Scientist: The target is a YugN-like family protein from Bacillales, with this sequence: MKFENTGIEGKTVQFSVLEHIAGSVGLFRDGHWDYERATYDYKFENMVTGDVFYLRVPSVAIEGVVEDSAAIMKLGVPYIGKHYYPHGVEYEDEEFPEEIIKASNDILKQFEELLEKAVV

The starting binder is a nanobody (VHH), numbered sequentially along its chain: EVQLVESGGGLVQPGRSLTLSCAASGFIFFVFRQGWYRQAPGKQRELVAAIGALGLYYADSVKGRFTISRDNAKNSIYLQMNSLRPEDTALYYCARILTASRNNAPDYWGQGTQVTVSS

In silico complex, binder last:
């Protein structure tokens, strides 16, 4: 499921600032990056059913490279997917719990507000 | 800075009730999961209950007796502990739980509040 019209897609931000802002709303890139791209993940886990969902915010370096504090990152369209263990396959067109959709929108709204203060 | 401040511990007789509170500050509260952990003397810290966007978790030893709740307006979580037993005696910690893809471990802890259940 894609979250369009959030005000996030196309925003540019310095890499070090992006890392800080993303972390403050629970979005972490961990190992989901290379020198050209970084995807920031928020994990939803139902500890009773074992269901796992990820809110993902993709980004690409448009100046410099990922890990360069002064790199300029361009944000893509946020999306959620259900994580199927052990394969890790995620489908865009699945139905998602309303609480996940709501939580994702609330997180993205907070993220967008912080980004507006930091856009270069 | 992230702060978690527990309160409500004390000495109680078996079968009685206590309510623990944890006031949080320094982070966007609804974004993260929170939980209650406990550590009895000579034992490892264990997860008792957790709360997040996808619901609640309880350790088997406390199911039906303990209830976790969250008040986002007060940036607080609570643990209602009913039918207390001597084995519930421990230092109880409030914790913020990571949302990272690899790690569900706590990243910030409170100072703890002592619960003692004895005759």
């Amino acid at each position: 499921m894609k979250f369009e019209n959030t005000g996030i897609e196309g925003k540019t931000v310095q890499f070090s600032v992006l890392e800080h802002i993303a972390g403050s709303v629970g979005l972490f890139r961990d190992g989901h990056w290379d020198y050209e791209r970084a995807t920031y993940d928020y994990k939803f886990e139902n500890m009773v059913t074992g269901d796992v969902f990820y809110l993902r915010v993709p980004s690409v370096a448009i100046e410099g490279v990922v890990e360069d504090s002064a790199a300029i990152m361009k944000l893509g369209v946020p999306y959620i997917g259900k994580h199927y263990y052990p394969h890790g396959v995620e489908y865009e067109d699945e139905e998602f719990p309303e609480e996940i959709i709501k939580a994702s929108n609330d997180i993205l709204k907070q993220f967008e507000e912080l980004l507006e203060k930091a856009v270069v | 800075e992230v702060q978690l401040v527990e309160s409500g511990g004390g000495l109680v007789q078996p079968g009685r009730s206590l309510t623990l509170s944890c006031a949080a500050s320094g982070f966007i509260f609804f974004v993260f999961r929170q939980g209650w952990y406990r550590q009895a003397p000579g034992k490892q810290r264990e997860l008792v209950a957790a709360i997040g966007a996808l619901g609640l978790y309880y350790a088997d030893s406390v199911k039906g007796r303990f209830t976790i709740s969250r008040d986002n307006a007060k940036n607080s979580i609570y643990l209602q502990m009913n039918s207390l037993r001597p084995e519930d005696t421990a230092l109880y910690y409030c914790a913020r739980i990571l949302t990272a893809s690899r790690n569900n471990a706590p990243d910030y802890w409170g100072q703890g509040t002592q619960v003692t259940v004895s005759s």

Colleague: All structures and binding effects here are predictions, and none has been measured.

Scientist: What does V31P do in the binder's CDR1?

Colleague: It makes a poorer predicted binder. V31 rests against target V25 and forms a backbone hydrogen bond to target Y42. With proline, the model cannot place this design reliably, so there are no new contacts to explain the drop. The starting sequence remains the template, the design on which we build.

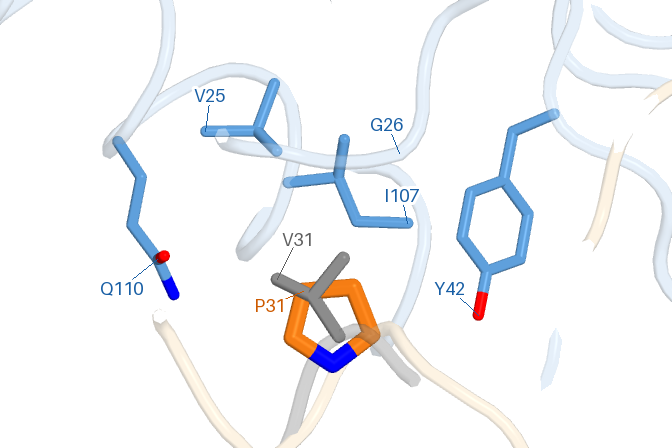
Binder V31P is shown near target V25, Y42 and I107, with the old side chain gray, the new one orange and target residues blue. Dashes in these pictures mark polar contacts in a single prediction; the text counts only contacts that most of the models share.

Scientist: And F30G, next door?

Colleague: The calculation disfavors it. Binder F30 lies against D106 and I107 on a target helix, while the glycine design has no dependable docked position. Glycine removes the ring and loosens the backbone, and either could plausibly weaken the fit. We keep F30.

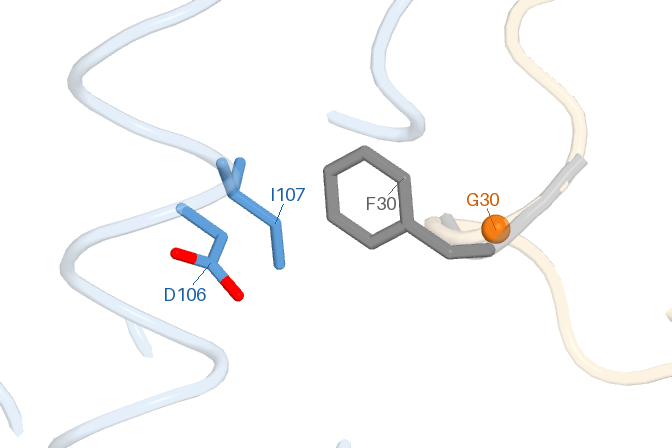
Binder F30G is shown with target D106 and I107.

Scientist: How about L56I+R102K, in CDR2 and CDR3?

Colleague: Predicted binding is about the same. Leucine and isoleucine at binder position 56 both just graze target V48. Binder R102 sits against target D30, which lysine only brushes. Both substitutions preserve the side chain's general character, which may be why little changes. The template stays as it is.

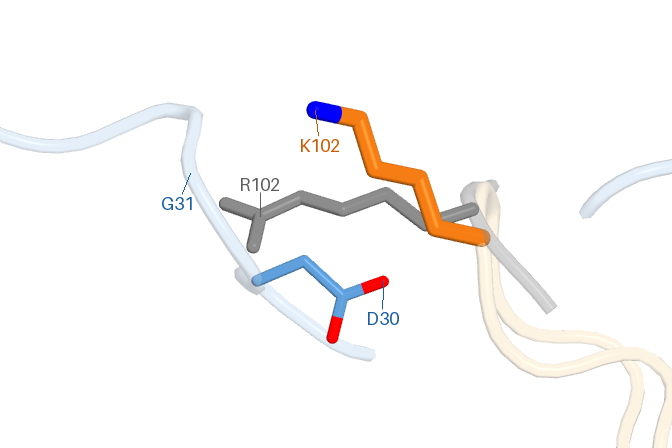
Binder R102K is shown beside target D30 and G31.

Scientist: What happens with L56P alone?

Colleague: That design is more likely to bind, by the model, and becomes the template. Proline skims target V48 just as leucine does, while binder L54 loses its contact with target F53 and binder R102 its packing against target D30. These contacts don't explain the gain. Proline restricts the backbone, so an effect on the shape of CDR2 is one possibility.

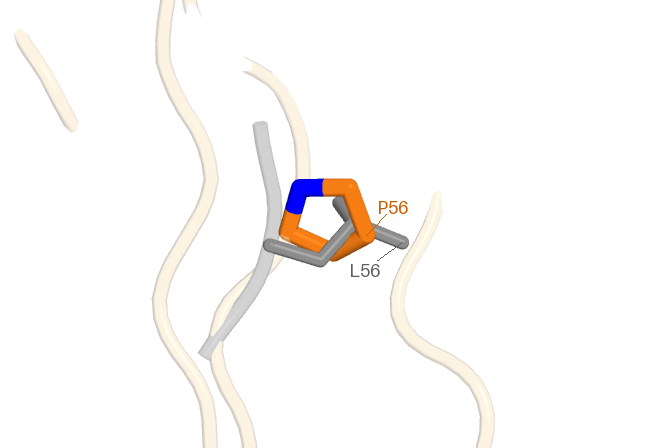
Binder L56P is shown, with no target residue near enough to draw.

Scientist: With P56 in place, what does I28L do in CDR1?

Colleague: Predicted binding is weaker. Binder I28 leans on Q110 in a target helix, and the leucine design cannot be positioned with confidence. The two side chains have the same size but branch at different carbons, which suggests that shape matters here as well as hydrophobicity. I28 stays.

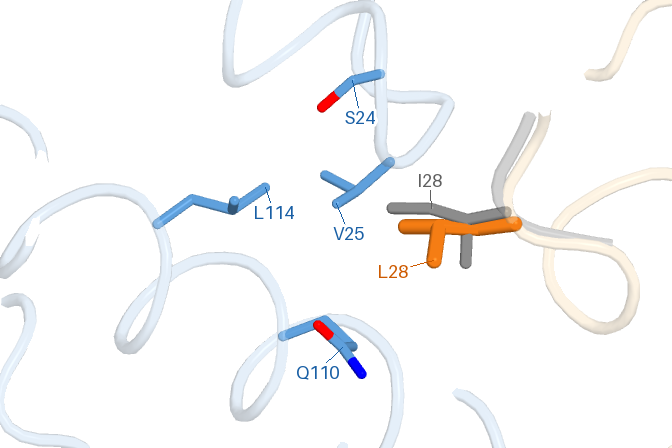
Binder I28L is shown among target S24, V25, Q110 and L114.

Scientist: And I28G?

Colleague: It is strongly disfavored by the calculation. Again the placement is uncertain, and glycine has no side chain to offer target Q110. Since leucine costs less, I infer that nonpolar bulk helps at binder position 28, with isoleucine the best fit of the three. The template is unchanged.

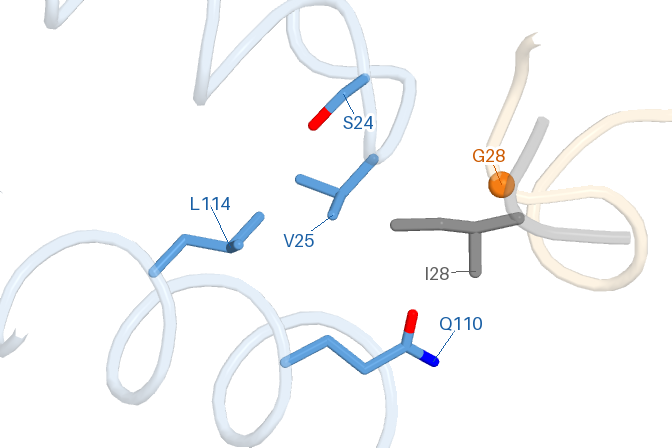
Binder I28G is shown among target S24, V25, Q110 and L114.

Scientist: What about A53Y+Y57D, both in CDR2?

Colleague: The design is about as likely to bind as the template, by the model, and is not carried forward. Binder A53 contacts target F44, whereas tyrosine reaches target Y42 and A103 instead. Aspartate at binder position 57 still meets target M47, and binder R102 gains a salt bridge with target D30. The substitutions might each be neutral or might offset each other.

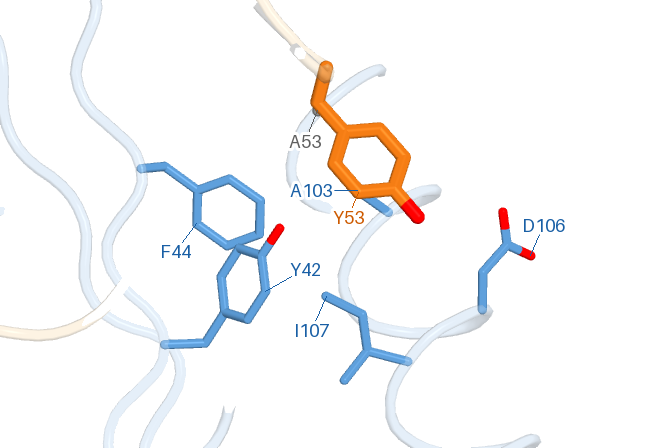
Binder A53Y is shown with target Y42, F44 and A103.

Scientist: How does V31R+S101Q fare, in CDR1 and CDR3?

Colleague: It is a far poorer predicted binder, so we keep neither substitution. In the template, binder V31 nestles against target V25 and Y42, and binder S101 makes hydrogen bonds with target D30, K43 and Y54. The model finds no trustworthy arrangement for the new design. A long, charged arginine may suit that largely nonpolar spot badly, but its effect can't be separated from the glutamine's.

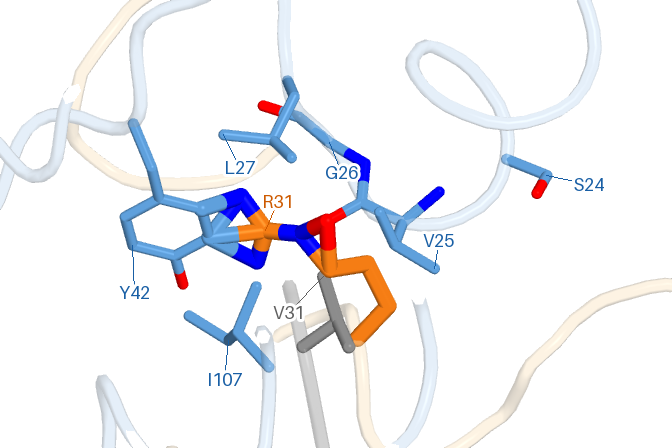
Binder V31R is shown near target V25, G26, Y42 and I107.

Scientist: What does V31P do on the current template?

Colleague: Here it is favored by the calculation, and it joins the template. Binder P31 gives up valine's packing against target Y42 but keeps the backbone hydrogen bond to it, which proline can accept through its carbonyl. It also still touches target V25. Binder I28, F30 and F32 gain contacts with target S24, Q110 and F28, respectively, although binder S101 loses its hydrogen bond to target D30.

Proline may hold CDR1 in a shape that presents its neighbors well. The earlier, disfavored V31P design differs only in having L56, so the predicted benefit depends on the surrounding sequence.

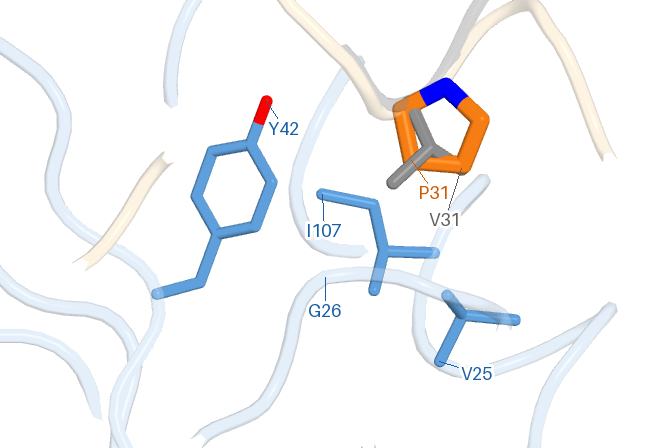
Binder V31P is shown with target V25, G26, Y42 and I107.

Scientist: And P31V+N104G?

Colleague: Predicted binding weakens, and the template stands. Valine keeps the contact with target V25 and the bond to target Y42, but binder F30 and F32 let go of target Q110 and F28. In CDR3, glycine loses the hydrogen bond from binder N104 to target E45. Undoing the proline probably accounts for some of the drop, so the cost of N104G alone is unknown.

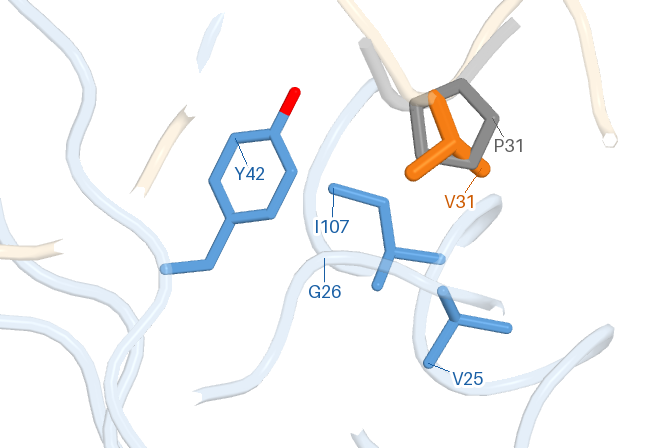
Binder P31V is shown with target V25, G26, Y42 and I107.

Scientist: What comes of Y57L+T99I, in CDR2 and CDR3?

Colleague: That design is less likely to bind, by the model. Leucine maintains the contact of binder Y57 with target M47. Isoleucine still lies against target Y42, but it lacks binder T99's hydrogen bond to the backbone of target G26, and the backbone-to-backbone bond with target K43 goes too. Binder F32 also leaves target F28, while binder S101 regains its bond to target D30. The lost bonds may contribute, though neither substitution is isolated. We keep Y57 and T99.

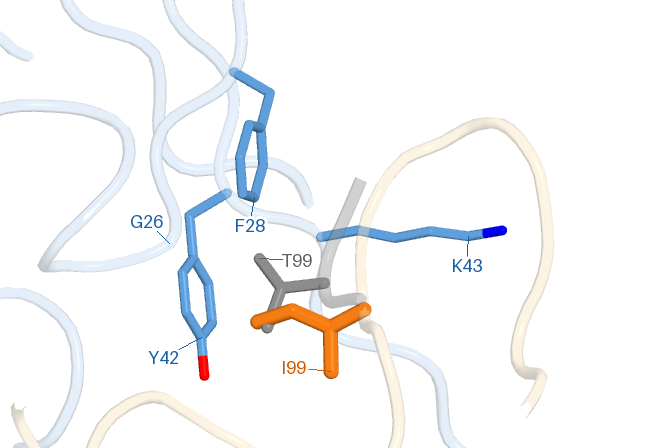
Binder T99I is shown near target G26, F28, Y42 and K43.

Scientist: What about R33M+Q34M in CDR1?

Colleague: It gives a better predicted binder and becomes the template. Binder R33 only brushes target E45 and M47, whereas M33 settles against M47, a pairing of flexible, nonpolar side chains. Binder position 34 has no lasting target contact before or after. The gain comes even though binder F32 loses target F28, and binder T99 loses its bond to target G26 and its packing against target Y42. The methionine contact is a plausible cause, but M34 could also act within the nanobody.

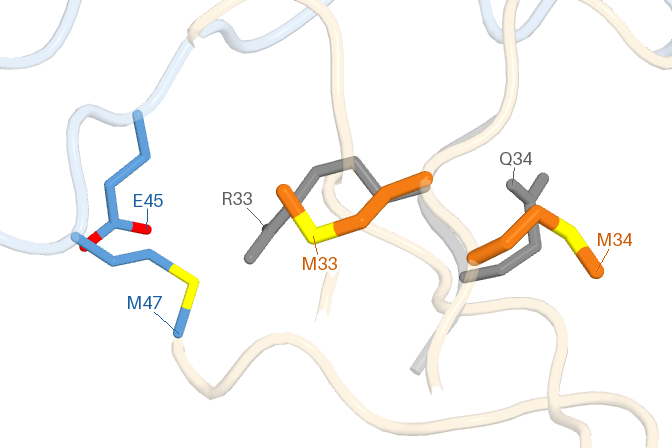
Binder R33M+Q34M is shown with target E45 and M47.

Scientist: How does A100R+R102D do in CDR3?

Colleague: Predicted binding is stronger, and both substitutions enter the template. Binder A100 touches target F28. Arginine keeps that contact, adds packing and a salt bridge with target D30, and makes a backbone hydrogen bond to target K43. Binder R102 merely skims K43, and D102 has no stable target partner. Binder T99 gains a hydrogen bond to the K43 backbone and binder S101 a backbone bond to D30, while binder I28 loses target S24. Positive charge seems well placed at position 100, although the two substitutions share the credit.

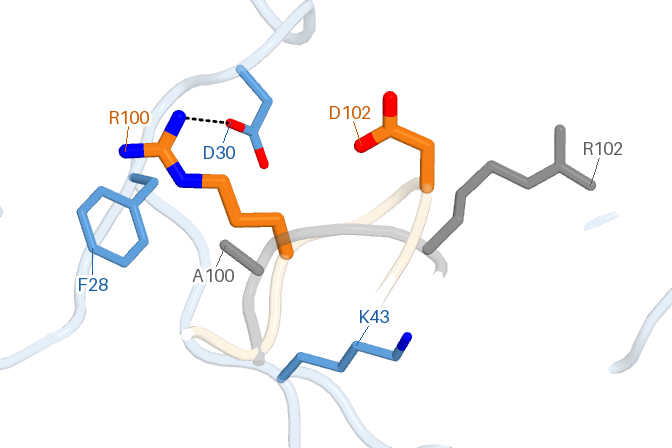
Binder A100R+R102D is shown with target F28, D30 and K43.

Scientist: And S101Y, between those two?

Colleague: The calculation has no clear preference, so S101 stays. Tyrosine preserves the backbone hydrogen bond to target D30 and the contact with target Y54, and it trades serine's side-chain bond to D30 for packing against that residue. The exchange appears roughly even.

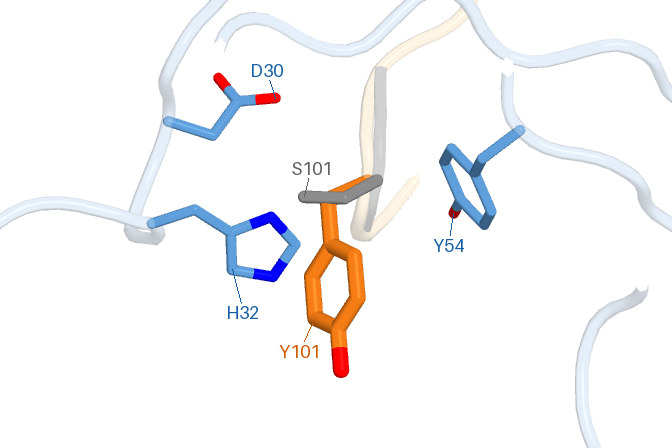
Binder S101Y is shown beside target D30, H32 and Y54.

Scientist: What does P31L+F32H do in CDR1?

Colleague: The design is much less likely to bind, by the model. Leucine retains proline's contacts and also reaches target I107. But binder F32 lies across target S24, V25 and G26, and histidine gives these up for a glancing touch on target Y42. Binder F30 loses target Q110 and binder S101 its backbone bond to target D30, though binder L54 regains target F53. A more polar ring and a less constrained loop could both contribute. We keep the template.

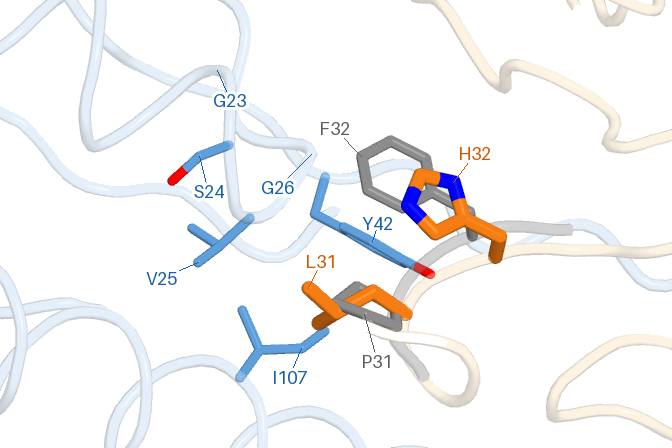
Binder P31L+F32H is shown near target S24, V25, G26, Y42 and I107.

Scientist: How about N103D in CDR3?

Colleague: Predicted binding is essentially unchanged, and the template stays. Binder N103 hardly reaches target K43, and aspartate makes no persistent contact despite having the opposite charge to that lysine. The position seems to contribute little to the interface.

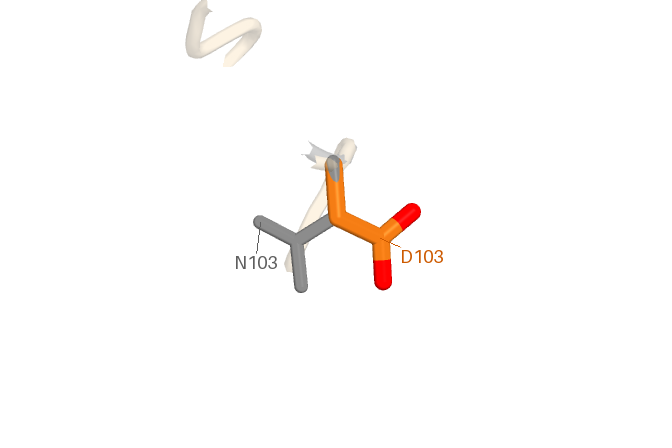
Binder N103D is shown, with no target residue near enough to draw.

Scientist: And P31Y?

Colleague: It is heavily disfavored by the calculation, so P31 stays. Tyrosine keeps the contact with target V25 and the bond to target Y42, and adds contacts with target I107 and Q110. Meanwhile, binder I28 loses Q110, and binder F30 loses target D106 and I107. The large ring probably displaces its neighbors from the helix, gaining contacts at their expense.

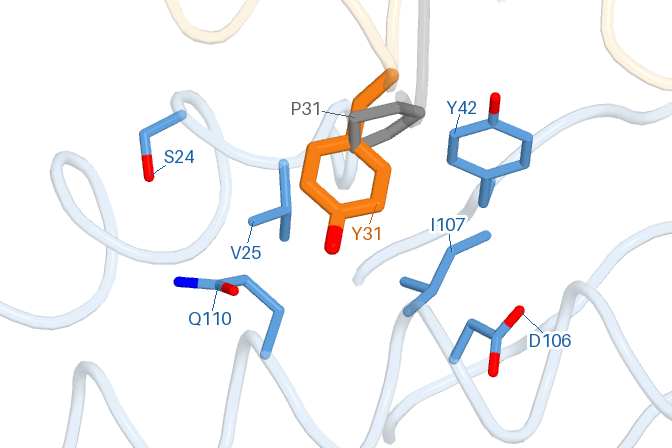
Binder P31Y is shown among target V25, Y42, D106, I107 and Q110.

Scientist: Which design comes out best overall?

Colleague: The one carrying V31P+R33M+Q34M+L56P+A100R+R102D. It is a far better predicted binder than the start, and its interface is modelled with confidence. Its sequence is: EVQLVESGGGLVQPGRSLTLSCAASGFIFFPFMMGWYRQAPGKQRELVAAIGALGPYYADSVKGRFTISRDNAKNSIYLQMNSLRPEDTALYYCARILTRSDNNAPDYWGQGTQVTVSS

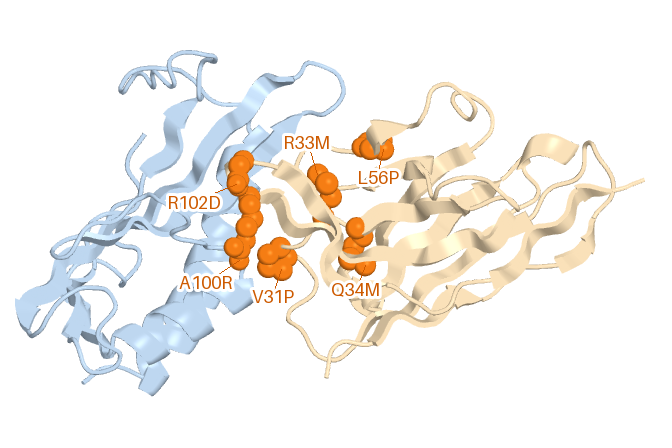
The whole final complex is shown with the target pale blue, the binder pale orange and side chains that differ from the start as orange spheres.

Scientist: So what does this target want from a binder?

Colleague: The predictions favor a nonpolar CDR1, with binder I28 on target Q110, the ring of binder F30 on target D106, I107 and Q110, and that of binder F32 across target S24 to G26. Between the rings, they favor a compact residue at binder position 31 against target V25, preferably proline when P56 is present. Binder A53 and L54 cover target F44, and binder M33 and Y57 meet target M47, though M33 is only assessed together with M34.

In CDR3, the favored chemistry is more polar. Binder R100, introduced with D102, pairs with target D30 and lies against target F28, while binder T99, S101 and N104 supply hydrogen bonds to target D30, K43 and E45. Tyrosine at binder position 101 or aspartate at 103 makes little predicted difference.

The calculation argues against glycine at binder positions 28 and 30, leucine at 28 and tyrosine at 31. It also disfavors designs containing V31R, P31L, F32H, T99I or N104G, but each comes with a second substitution, so those warnings are less certain.